# An antibody Fv against a Brevibacillus gamma-glutamylcyclotransferase family protein

The Fv covered a short helix on a gamma-glutamylcyclotransferase family protein from Brevibacillus, along with the loop after it and the edges of neighbouring loops. This surface mixes exposed aromatic rings with acidic and basic side chains. All structures and binding outcomes here were predicted computationally, not measured.

Target sequence: METIKVFVYGTLRKGCSNHHVIERYIVESQPFQVTGRLYDVGFYPALVLDERETIRVQGELVTVHAEALKSIDFLEGYEGPESKFNLYERVLHPEGFYVYTWSQKKVDEKGLKQIISGDWVAYWKQKKEKIS

Starting design: VH: DVQLVESGGGLVQPGGSRKLSCSASGFTFSSHNMHWVRQAPEKGLEWVAYILAQLGYTYYADTVKGRFTISRDDPKNTLFLQMTSLRSEDTAMYYCVRSRYSSEDELDYFWGQGTTLTVSS VL: DIVMTQATSSVPVTPGESVSISCRSSKSLEGFKGPDRLYWFLQRPGQSPQLLIYRITNRASGVPDRFSGSGSGTAFTLTISRLEAEDVGVYYCMQGVQPPHTFGAGTKLELK

A model of the two together, with the target as the first chain:
Amino acid sequence: METIKVFVYGTLRKGCSNHHVIERYIVESQPFQVTGRLYDVGFYPALVLDERETIRVQGELVTVHAEALKSIDFLEGYEGPESKFNLYERVLHPEGFYVYTWSQKKVDEKGLKQIISGDWVAYWKQKKEKIS
Amino acid sequence: DVQLVESGGGLVQPGGSRKLSCSASGFTFSSHNMHWVRQAPEKGLEWVAYILAQLGYTYYADTVKGRFTISRDDPKNTLFLQMTSLRSEDTAMYYCVRSRYSSEDELDYFWGQGTTLTVSS
Amino acid sequence: DIVMTQATSSVPVTPGESVSISCRSSKSLEGFKGPDRLYWFLQRPGQSPQLLIYRITNRASGVPDRFSGSGSGTAFTLTISRLEAEDVGVYYCMQGVQPPHTFGAGTKLELK
């Protein structure tokens, strides 16, 4: 059975609202980090990869059955490499895993707030508690 | 002008098969996601199937899963719905619908004229 | 599946009045990525449906400003101010956040 690796850093993480999208396909999962910047889109984050950053973005490196890719692409609004209408771009990281990213240009155009900690789960918990 | 023209309906017997077609013009068909939506006589709208542009992923309503197949021929600007094991409850007007699965800045939902399928002995 | 509920099936109306049509989802439409894919369609008698509102509040091209959408989470409303005779027909809400995409049962506006 063919498998792929995906780095998940937002709502697909264990215990998060969209984890169910990948749960039945998981073969293995481990804590993992990538270098870049994490931004608050509202109810979900966006990652800009940048190897020059010192901040590590927290997540999980998940090995899933390849058939999961369709469900993940749908969730992430990825329609293909030539689409001008992708919500996220699906990138094959040099280390051999898929990750769903935004460009810095898109982040800047929307004026998004950076999540300095690089940890969506911790950030979201605090954000929910302060919205009262 | 954007046009979606469905064809291939008509009368079929229960257990039969039928292939619906939708001819598209006036836009770049290969860049748009496509749907089939149906409406039984004097009833509301029911989404049937969906196919992405480029990646070609397909999705089906539970009521048709395993019996219907959505497909597209981008060089011919044509959407298809292959239907098998037809039942009387599949009797409906079938609409071809264009959408973008898109960015927040751009959306259209454009409906064809429809083609009627009647499943009856 | 996300169930879309339009509790009212028919509303008798008079031109000039304001009317609101409700739609509820069985699951919050927040938490799905991308735009809030909640749509309103109008099907006039004998016609194909047409898009009125996308992303909860945005009017489609050519839709008059007397149509407005609102709501969030699980509760959504289409409001028609200064209703005109041509506004009669059946109004459907639809969610596009998760396949299978689902419609409400429709709310028919008809002249008294």

H: and L: mark the binder's heavy and light chains, and residues without a prefix belong to the target. Numbering is sequential along each chain. Each step was made on the running best and compared with it.

## Step 1. L:Gly34Leu

L:Gly34Leu raised predicted affinity and became the running best. In CDR-L1, the glycine's backbone had hydrogen-bonded to Tyr44. Leucine instead rested against Leu87, while the backbone of L:Lys33 took over the bond to Tyr44. A salt bridge from H:Glu104 to Lys110 disappeared. The gain plausibly came from adding a hydrophobic contact while keeping a partner for Tyr44.

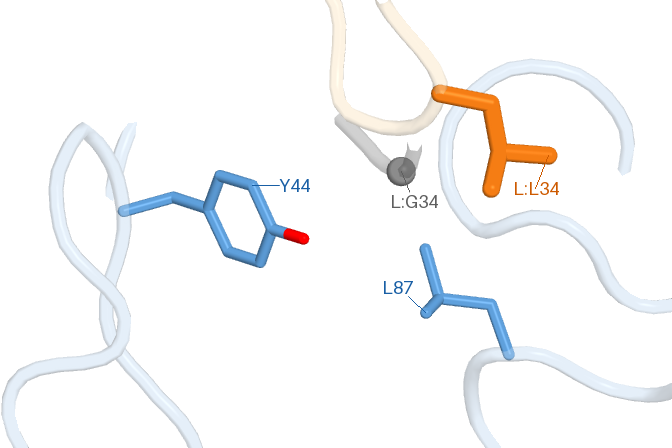
L:Gly34Leu beside Tyr44 and Leu87, with the old residue in gray, the new one in orange and target residues in blue. Throughout, dashed lines are the polar contacts of just the one model drawn; the text goes by what most predictions agree on, which may be fewer bonds.

## Step 2. L:Lys33Ser + L:Gln98Asn

With L:Lys33Ser + L:Gln98Asn, predicted affinity fell sharply, and the pair was discarded. The CDR-L1 lysine had lain along Tyr44, Leu87 and Tyr88 and formed a salt bridge with Glu76, whereas the CDR-L3 glutamine had only grazed His20 and Phe74. The variant could not be placed reliably on the target. Serine lacks lysine's reach and charge, making it the likelier cause, although neither substitution was tested alone.

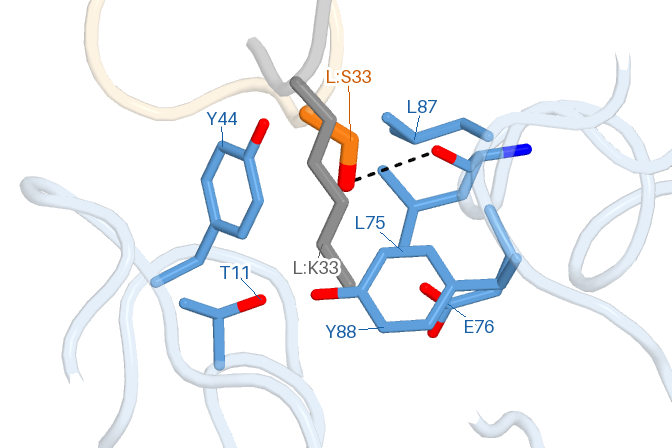
L:Lys33Ser among Tyr44, Glu76, Leu87 and Tyr88.

## Step 3. L:Pro99Glu

L:Pro99Glu was predicted to weaken binding greatly, so the running best stood. The CDR-L3 proline had sat against Phe74 on the target helix, and the variant gave no dependable structure from which to read new contacts. Exchanging a rigid, nonpolar ring for a flexible, charged side chain may have unsettled the loop in this sequence context.

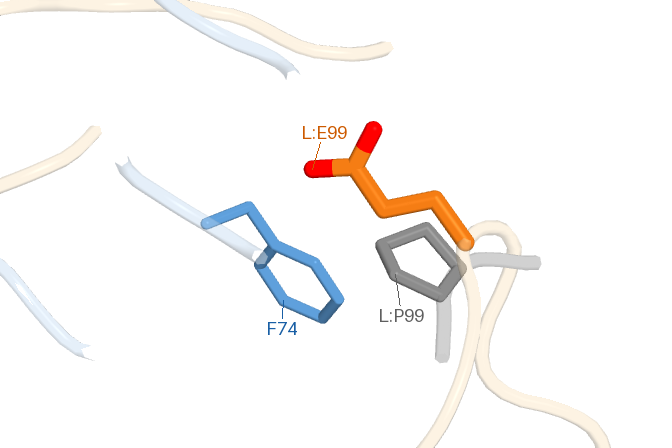
L:Pro99Glu next to Phe74.

## Step 4. H:Leu55Arg + L:Gly96Ala

The modelled interface deteriorated severely with H:Leu55Arg + L:Gly96Ala, and neither was kept. The CDR-H2 leucine had covered Tyr78, Glu79 and Gly80, while the CDR-L3 glycine had brushed Phe74. How the variant would sit on the target was uncertain. Arginine may have fitted the leucine's site poorly, or alanine may have strained its loop, but the two effects could not be separated.

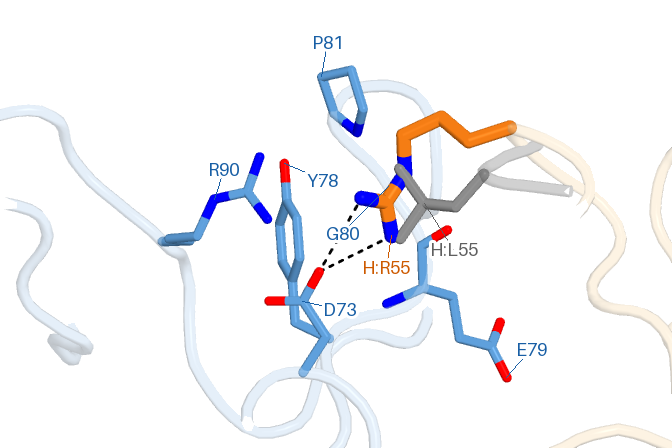
H:Leu55Arg with Asp73, Tyr78, Glu79, Gly80 and Arg90.

## Step 5. L:Phe32His + L:Gln98Pro

Predicted affinity was lower for L:Phe32His + L:Gln98Pro, which was set aside. The CDR-L1 phenylalanine had made marginal contact with Tyr44, and histidine found no consistent partner. Proline in CDR-L3 kept the glutamine's faint contact with Phe74 but not with His20. H:Tyr101 also lost its hydrogen bond to the Phe74 backbone. Since both substituted residues were peripheral, an indirect effect on loop shape seemed possible.

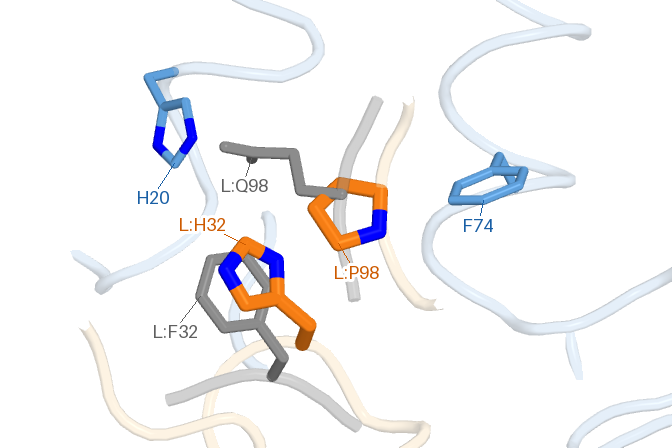
L:Gln98Pro and L:Phe32His, shown with His20 and Phe74.

## Step 6. H:Tyr57Trp + L:Pro100Thr

H:Tyr57Trp + L:Pro100Thr improved the modelled interface, and both were carried forward. The CDR-H2 tyrosine had leaned on Lys70 and Asp73 and hydrogen-bonded to the latter. Tryptophan preserved that bond and lay across Leu69 and Lys70, its indole offering a broader face while still providing a hydrogen-bond donor. Neither residue at L:100 made lasting target contact.

Elsewhere, L:Lys33 gained contact with Leu75, H:Tyr101 lost its packing and hydrogen bond with Phe74, and H:Ser102 lost a bond to the Phe85 backbone. The benefit could have come from the larger ring, a less constrained CDR-L3, or both.

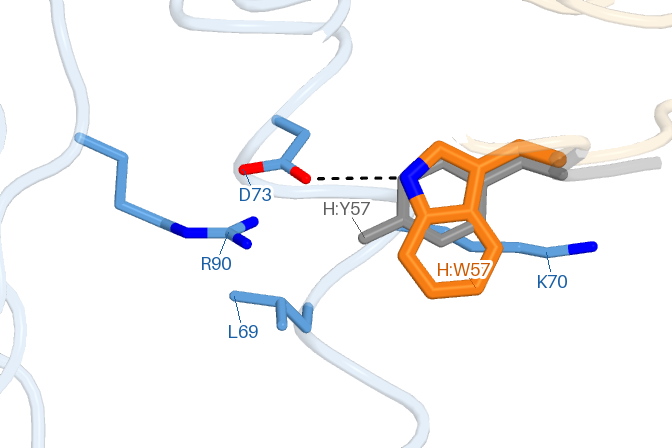
H:Tyr57Trp alongside Leu69, Lys70, Asp73 and Arg90.

## Step 7. H:Ser102Phe + L:Gly96Phe

Predicted affinity fell after H:Ser102Phe + L:Gly96Phe, leaving the running best unchanged. In CDR-H3, serine had contacted Phe85, and phenylalanine reached Gly77 and Glu79 as well. The ring at L:96 pressed against Phe74, which glycine had scarcely reached, and H:Tyr101 regained contact there. These added contacts did not explain the decline, though the bulky rings may have strained the loops.

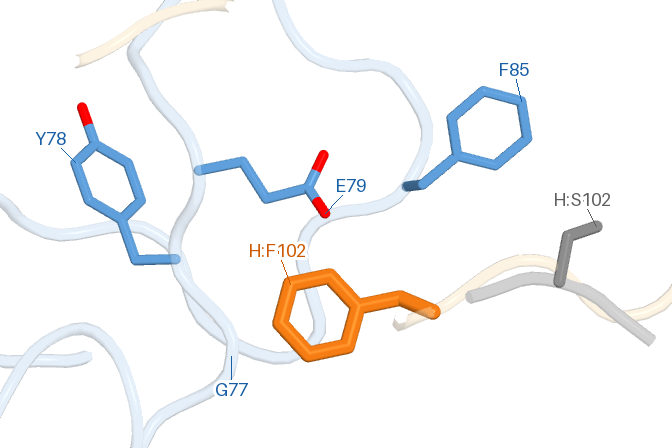
H:Ser102Phe near Gly77, Tyr78, Glu79 and Phe85, with the old binder superimposed on the new pose.

## Step 8. H:Leu55Phe

H:Leu55Phe was predicted to weaken binding and was dropped. Phenylalanine retained leucine's contacts with Tyr78 and Gly80 but traded Glu79 for Pro81, and L:Lys33 lost touch with Leu75. Both side chains are hydrophobic, which suggested that leucine's smaller, branched shape matched this target loop better than a flat ring.

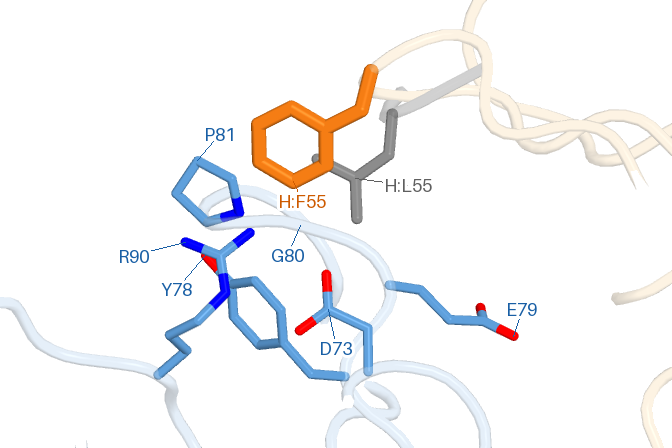
H:Leu55Phe beside the loop from Tyr78 to Pro81.

## Step 9. L:Pro99Glu

Tried on the current running best, L:Pro99Glu gave higher predicted affinity and was retained. Proline had contacted only Phe74. Glutamate kept that contact and also met Ser71, forming a hydrogen bond, while L:Lys33 lost its contact with Leu75. Glutamate's methylene groups can lie against a ring while its carboxylate accepts a hydrogen bond.

The same substitution had been very unfavorable in step 3, and the two backgrounds differed only by H:Tyr57Trp + L:Pro100Thr. Removing the adjacent proline may have let CDR-L3 accommodate glutamate, although the tryptophan could also have contributed.

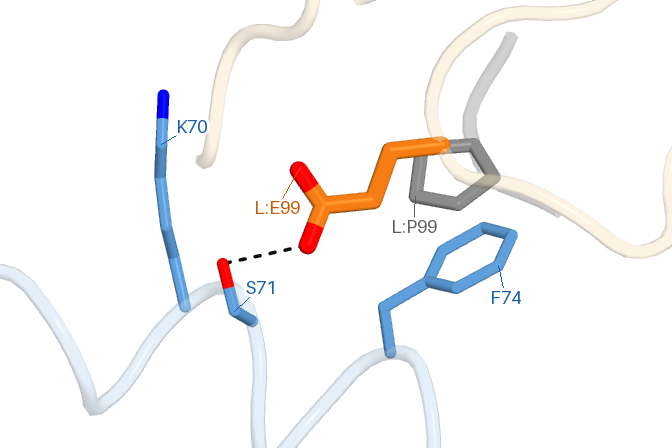
L:Pro99Glu with Lys70, Ser71 and Phe74.

## Step 10. H:Ser102Arg

H:Ser102Arg left predicted affinity about the same and was not adopted. By now the serine only skimmed Phe85, and arginine had no stable contact with the target, although H:Glu104 came to rest against Phe85. Tolerance of so different a side chain suggested that this CDR-H3 position contributed little directly.

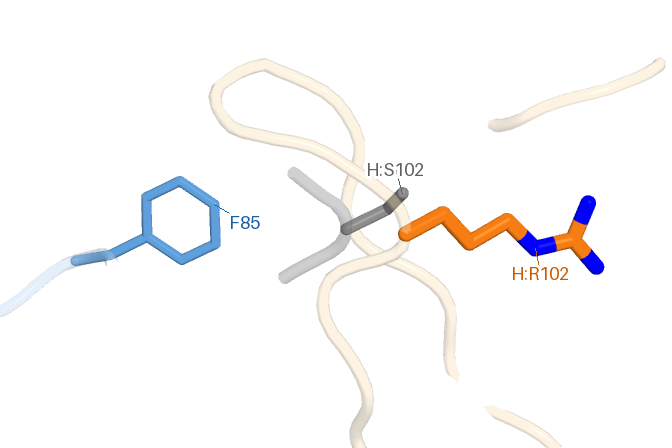
H:Ser102Arg, shown with Phe85.

## Step 11. H:Trp57Tyr + L:Lys33Phe

With H:Trp57Tyr + L:Lys33Phe the modelled interface deteriorated, and the running best stood. Tyrosine kept the hydrogen bond to Asp73 but gave up Leu69. Phenylalanine touched all the lysine's neighbours and Leu75 too, but could not form the Glu76 salt bridge. H:Tyr59 also lost its bond to the Lys70 backbone, and L:Glu99 parted from Ser71. The lost polar interactions offered a plausible explanation, though each substitution's share was unknown.

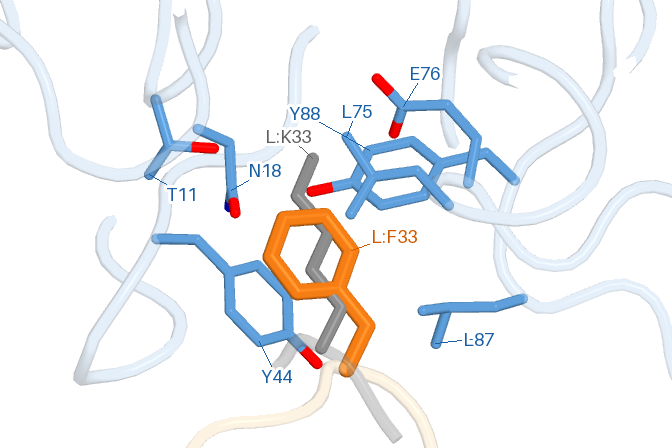
L:Lys33Phe among Tyr44, Leu75, Glu76, Leu87 and Tyr88.

## Step 12. H:Tyr59Trp + L:Glu99His

Predicted affinity was far lower with H:Tyr59Trp + L:Glu99His, and both were discarded. In CDR-H2, tryptophan still lay against Lys70 and Phe74 but lacked tyrosine's hydrogen bond to the Lys70 backbone. Histidine stayed on Phe74 without engaging Ser71. H:Leu55 gained a backbone-to-backbone bond with Glu79, while H:Leu52 lost contact with that residue. Losing both hydrogen bonds to adjacent helix residues may have accounted for much of the drop.

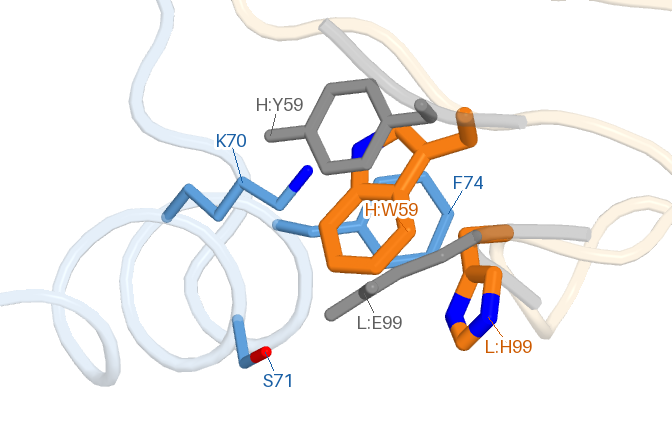
H:Tyr59Trp and L:Glu99His around Lys70, Ser71 and Phe74.

## Step 13. H:Leu55Asp

H:Leu55Asp lowered predicted affinity and was not kept. Aspartate gave up leucine's contacts with Tyr78, Glu79 and Gly80. It formed a salt bridge with Arg90 but also sat near the negatively charged Asp73. The new ion pair apparently could not make up for the repulsion and lost packing.

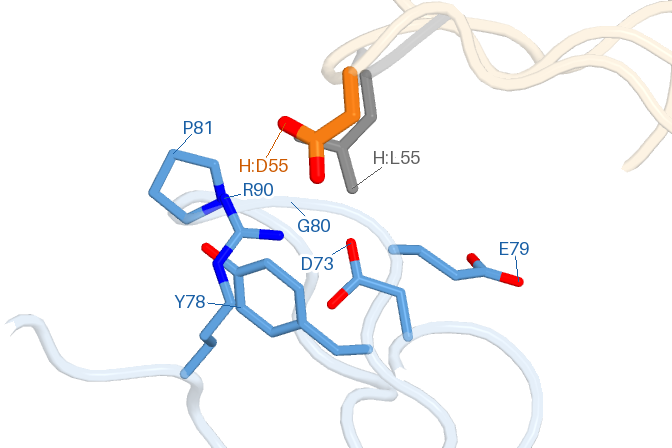
H:Leu55Asp with Asp73, Arg90 and the loop from Tyr78 to Pro81.

## Step 14. H:Ser103Tyr + L:Val97Trp

H:Ser103Tyr + L:Val97Trp was predicted to weaken binding, so neither went forward. In CDR-H3, tyrosine settled against Lys84, replacing serine's glancing contact with Phe85. In CDR-L3, tryptophan hardly reached Phe74, just as valine had. L:Glu30 gained contact with Phe43. The contacts gave no clear reason for the decline.

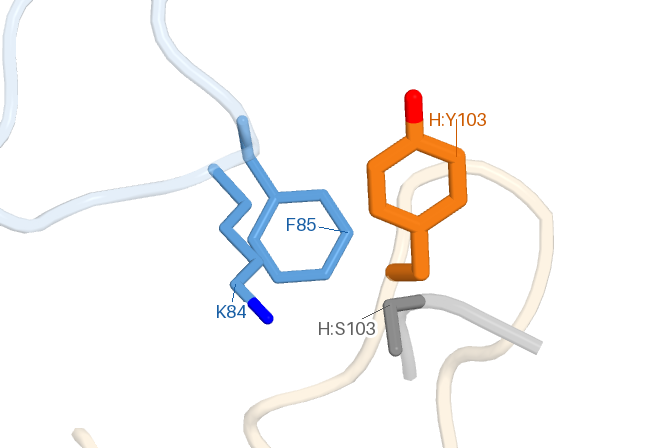
H:Ser103Tyr near Lys84 and Phe85.

## Step 15. H:Trp57Asp

Predicted affinity fell with H:Trp57Asp, and tryptophan stayed. Aspartate still touched Lys70 but lost the Leu69 contact and the hydrogen bond to Asp73. A broad ring bearing a donor had given way to a small acid next to another acid, probably reducing packing and adding repulsion.

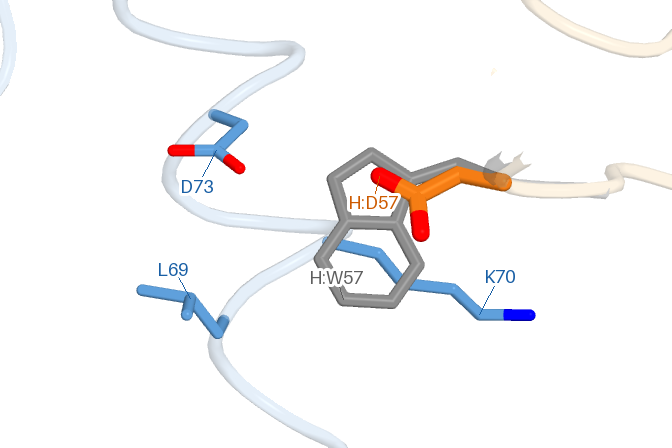
H:Trp57Asp beside Leu69, Lys70 and Asp73.

## The final design

The best design was the one from step 9, carrying H:Tyr57Trp + L:Gly34Leu + L:Pro99Glu + L:Pro100Thr. Its predicted affinity was far higher than the starting design's, and its interface was modelled with moderate confidence.

Final sequence: VH: DVQLVESGGGLVQPGGSRKLSCSASGFTFSSHNMHWVRQAPEKGLEWVAYILAQLGWTYYADTVKGRFTISRDDPKNTLFLQMTSLRSEDTAMYYCVRSRYSSEDELDYFWGQGTTLTVSS VL: DIVMTQATSSVPVTPGESVSISCRSSKSLEGFKLPDRLYWFLQRPGQSPQLLIYRITNRASGVPDRFSGSGSGTAFTLTISRLEAEDVGVYYCMQGVQETHTFGAGTKLELK

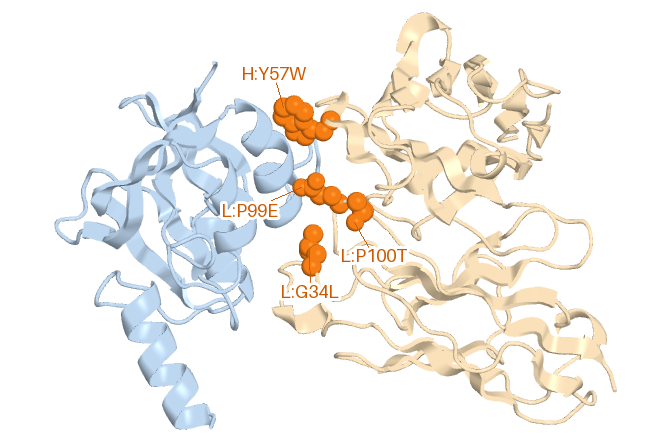
The whole final complex, with the target in pale blue, the binder in pale orange and side chains that differ from the start as orange spheres.

## What this target wants from a binder

Along the helix, the predictions favored side chains that combined packing with hydrogen bonding: H:Trp57 at Leu69, Lys70 and Asp73, H:Tyr59 at Lys70 and Phe74, and L:Glu99 at Ser71 and Phe74. That glutamate was favored only once H:Trp57 and L:Thr100 were present.

On the following loop, they favored medium-sized aliphatic residues, with H:Leu55 over Tyr78 to Gly80 and L:Leu34 against Leu87. H:Asn33, H:Leu52, H:Gln54 and H:Tyr101 also held this loop but were never varied. L:33 appeared to suit a long, positive side chain that could lie along Tyr44 and Tyr88 and pair with Glu76, although it was only changed in paired substitutions.

The predictions disfavored aspartate at H:55 or H:57, both close to Asp73, and phenylalanine at H:55. They also went against pairs that removed hydrogen bonds to the helix or put large aromatics at lightly engaged CDR-H3 and CDR-L3 positions, even when those rings added contacts.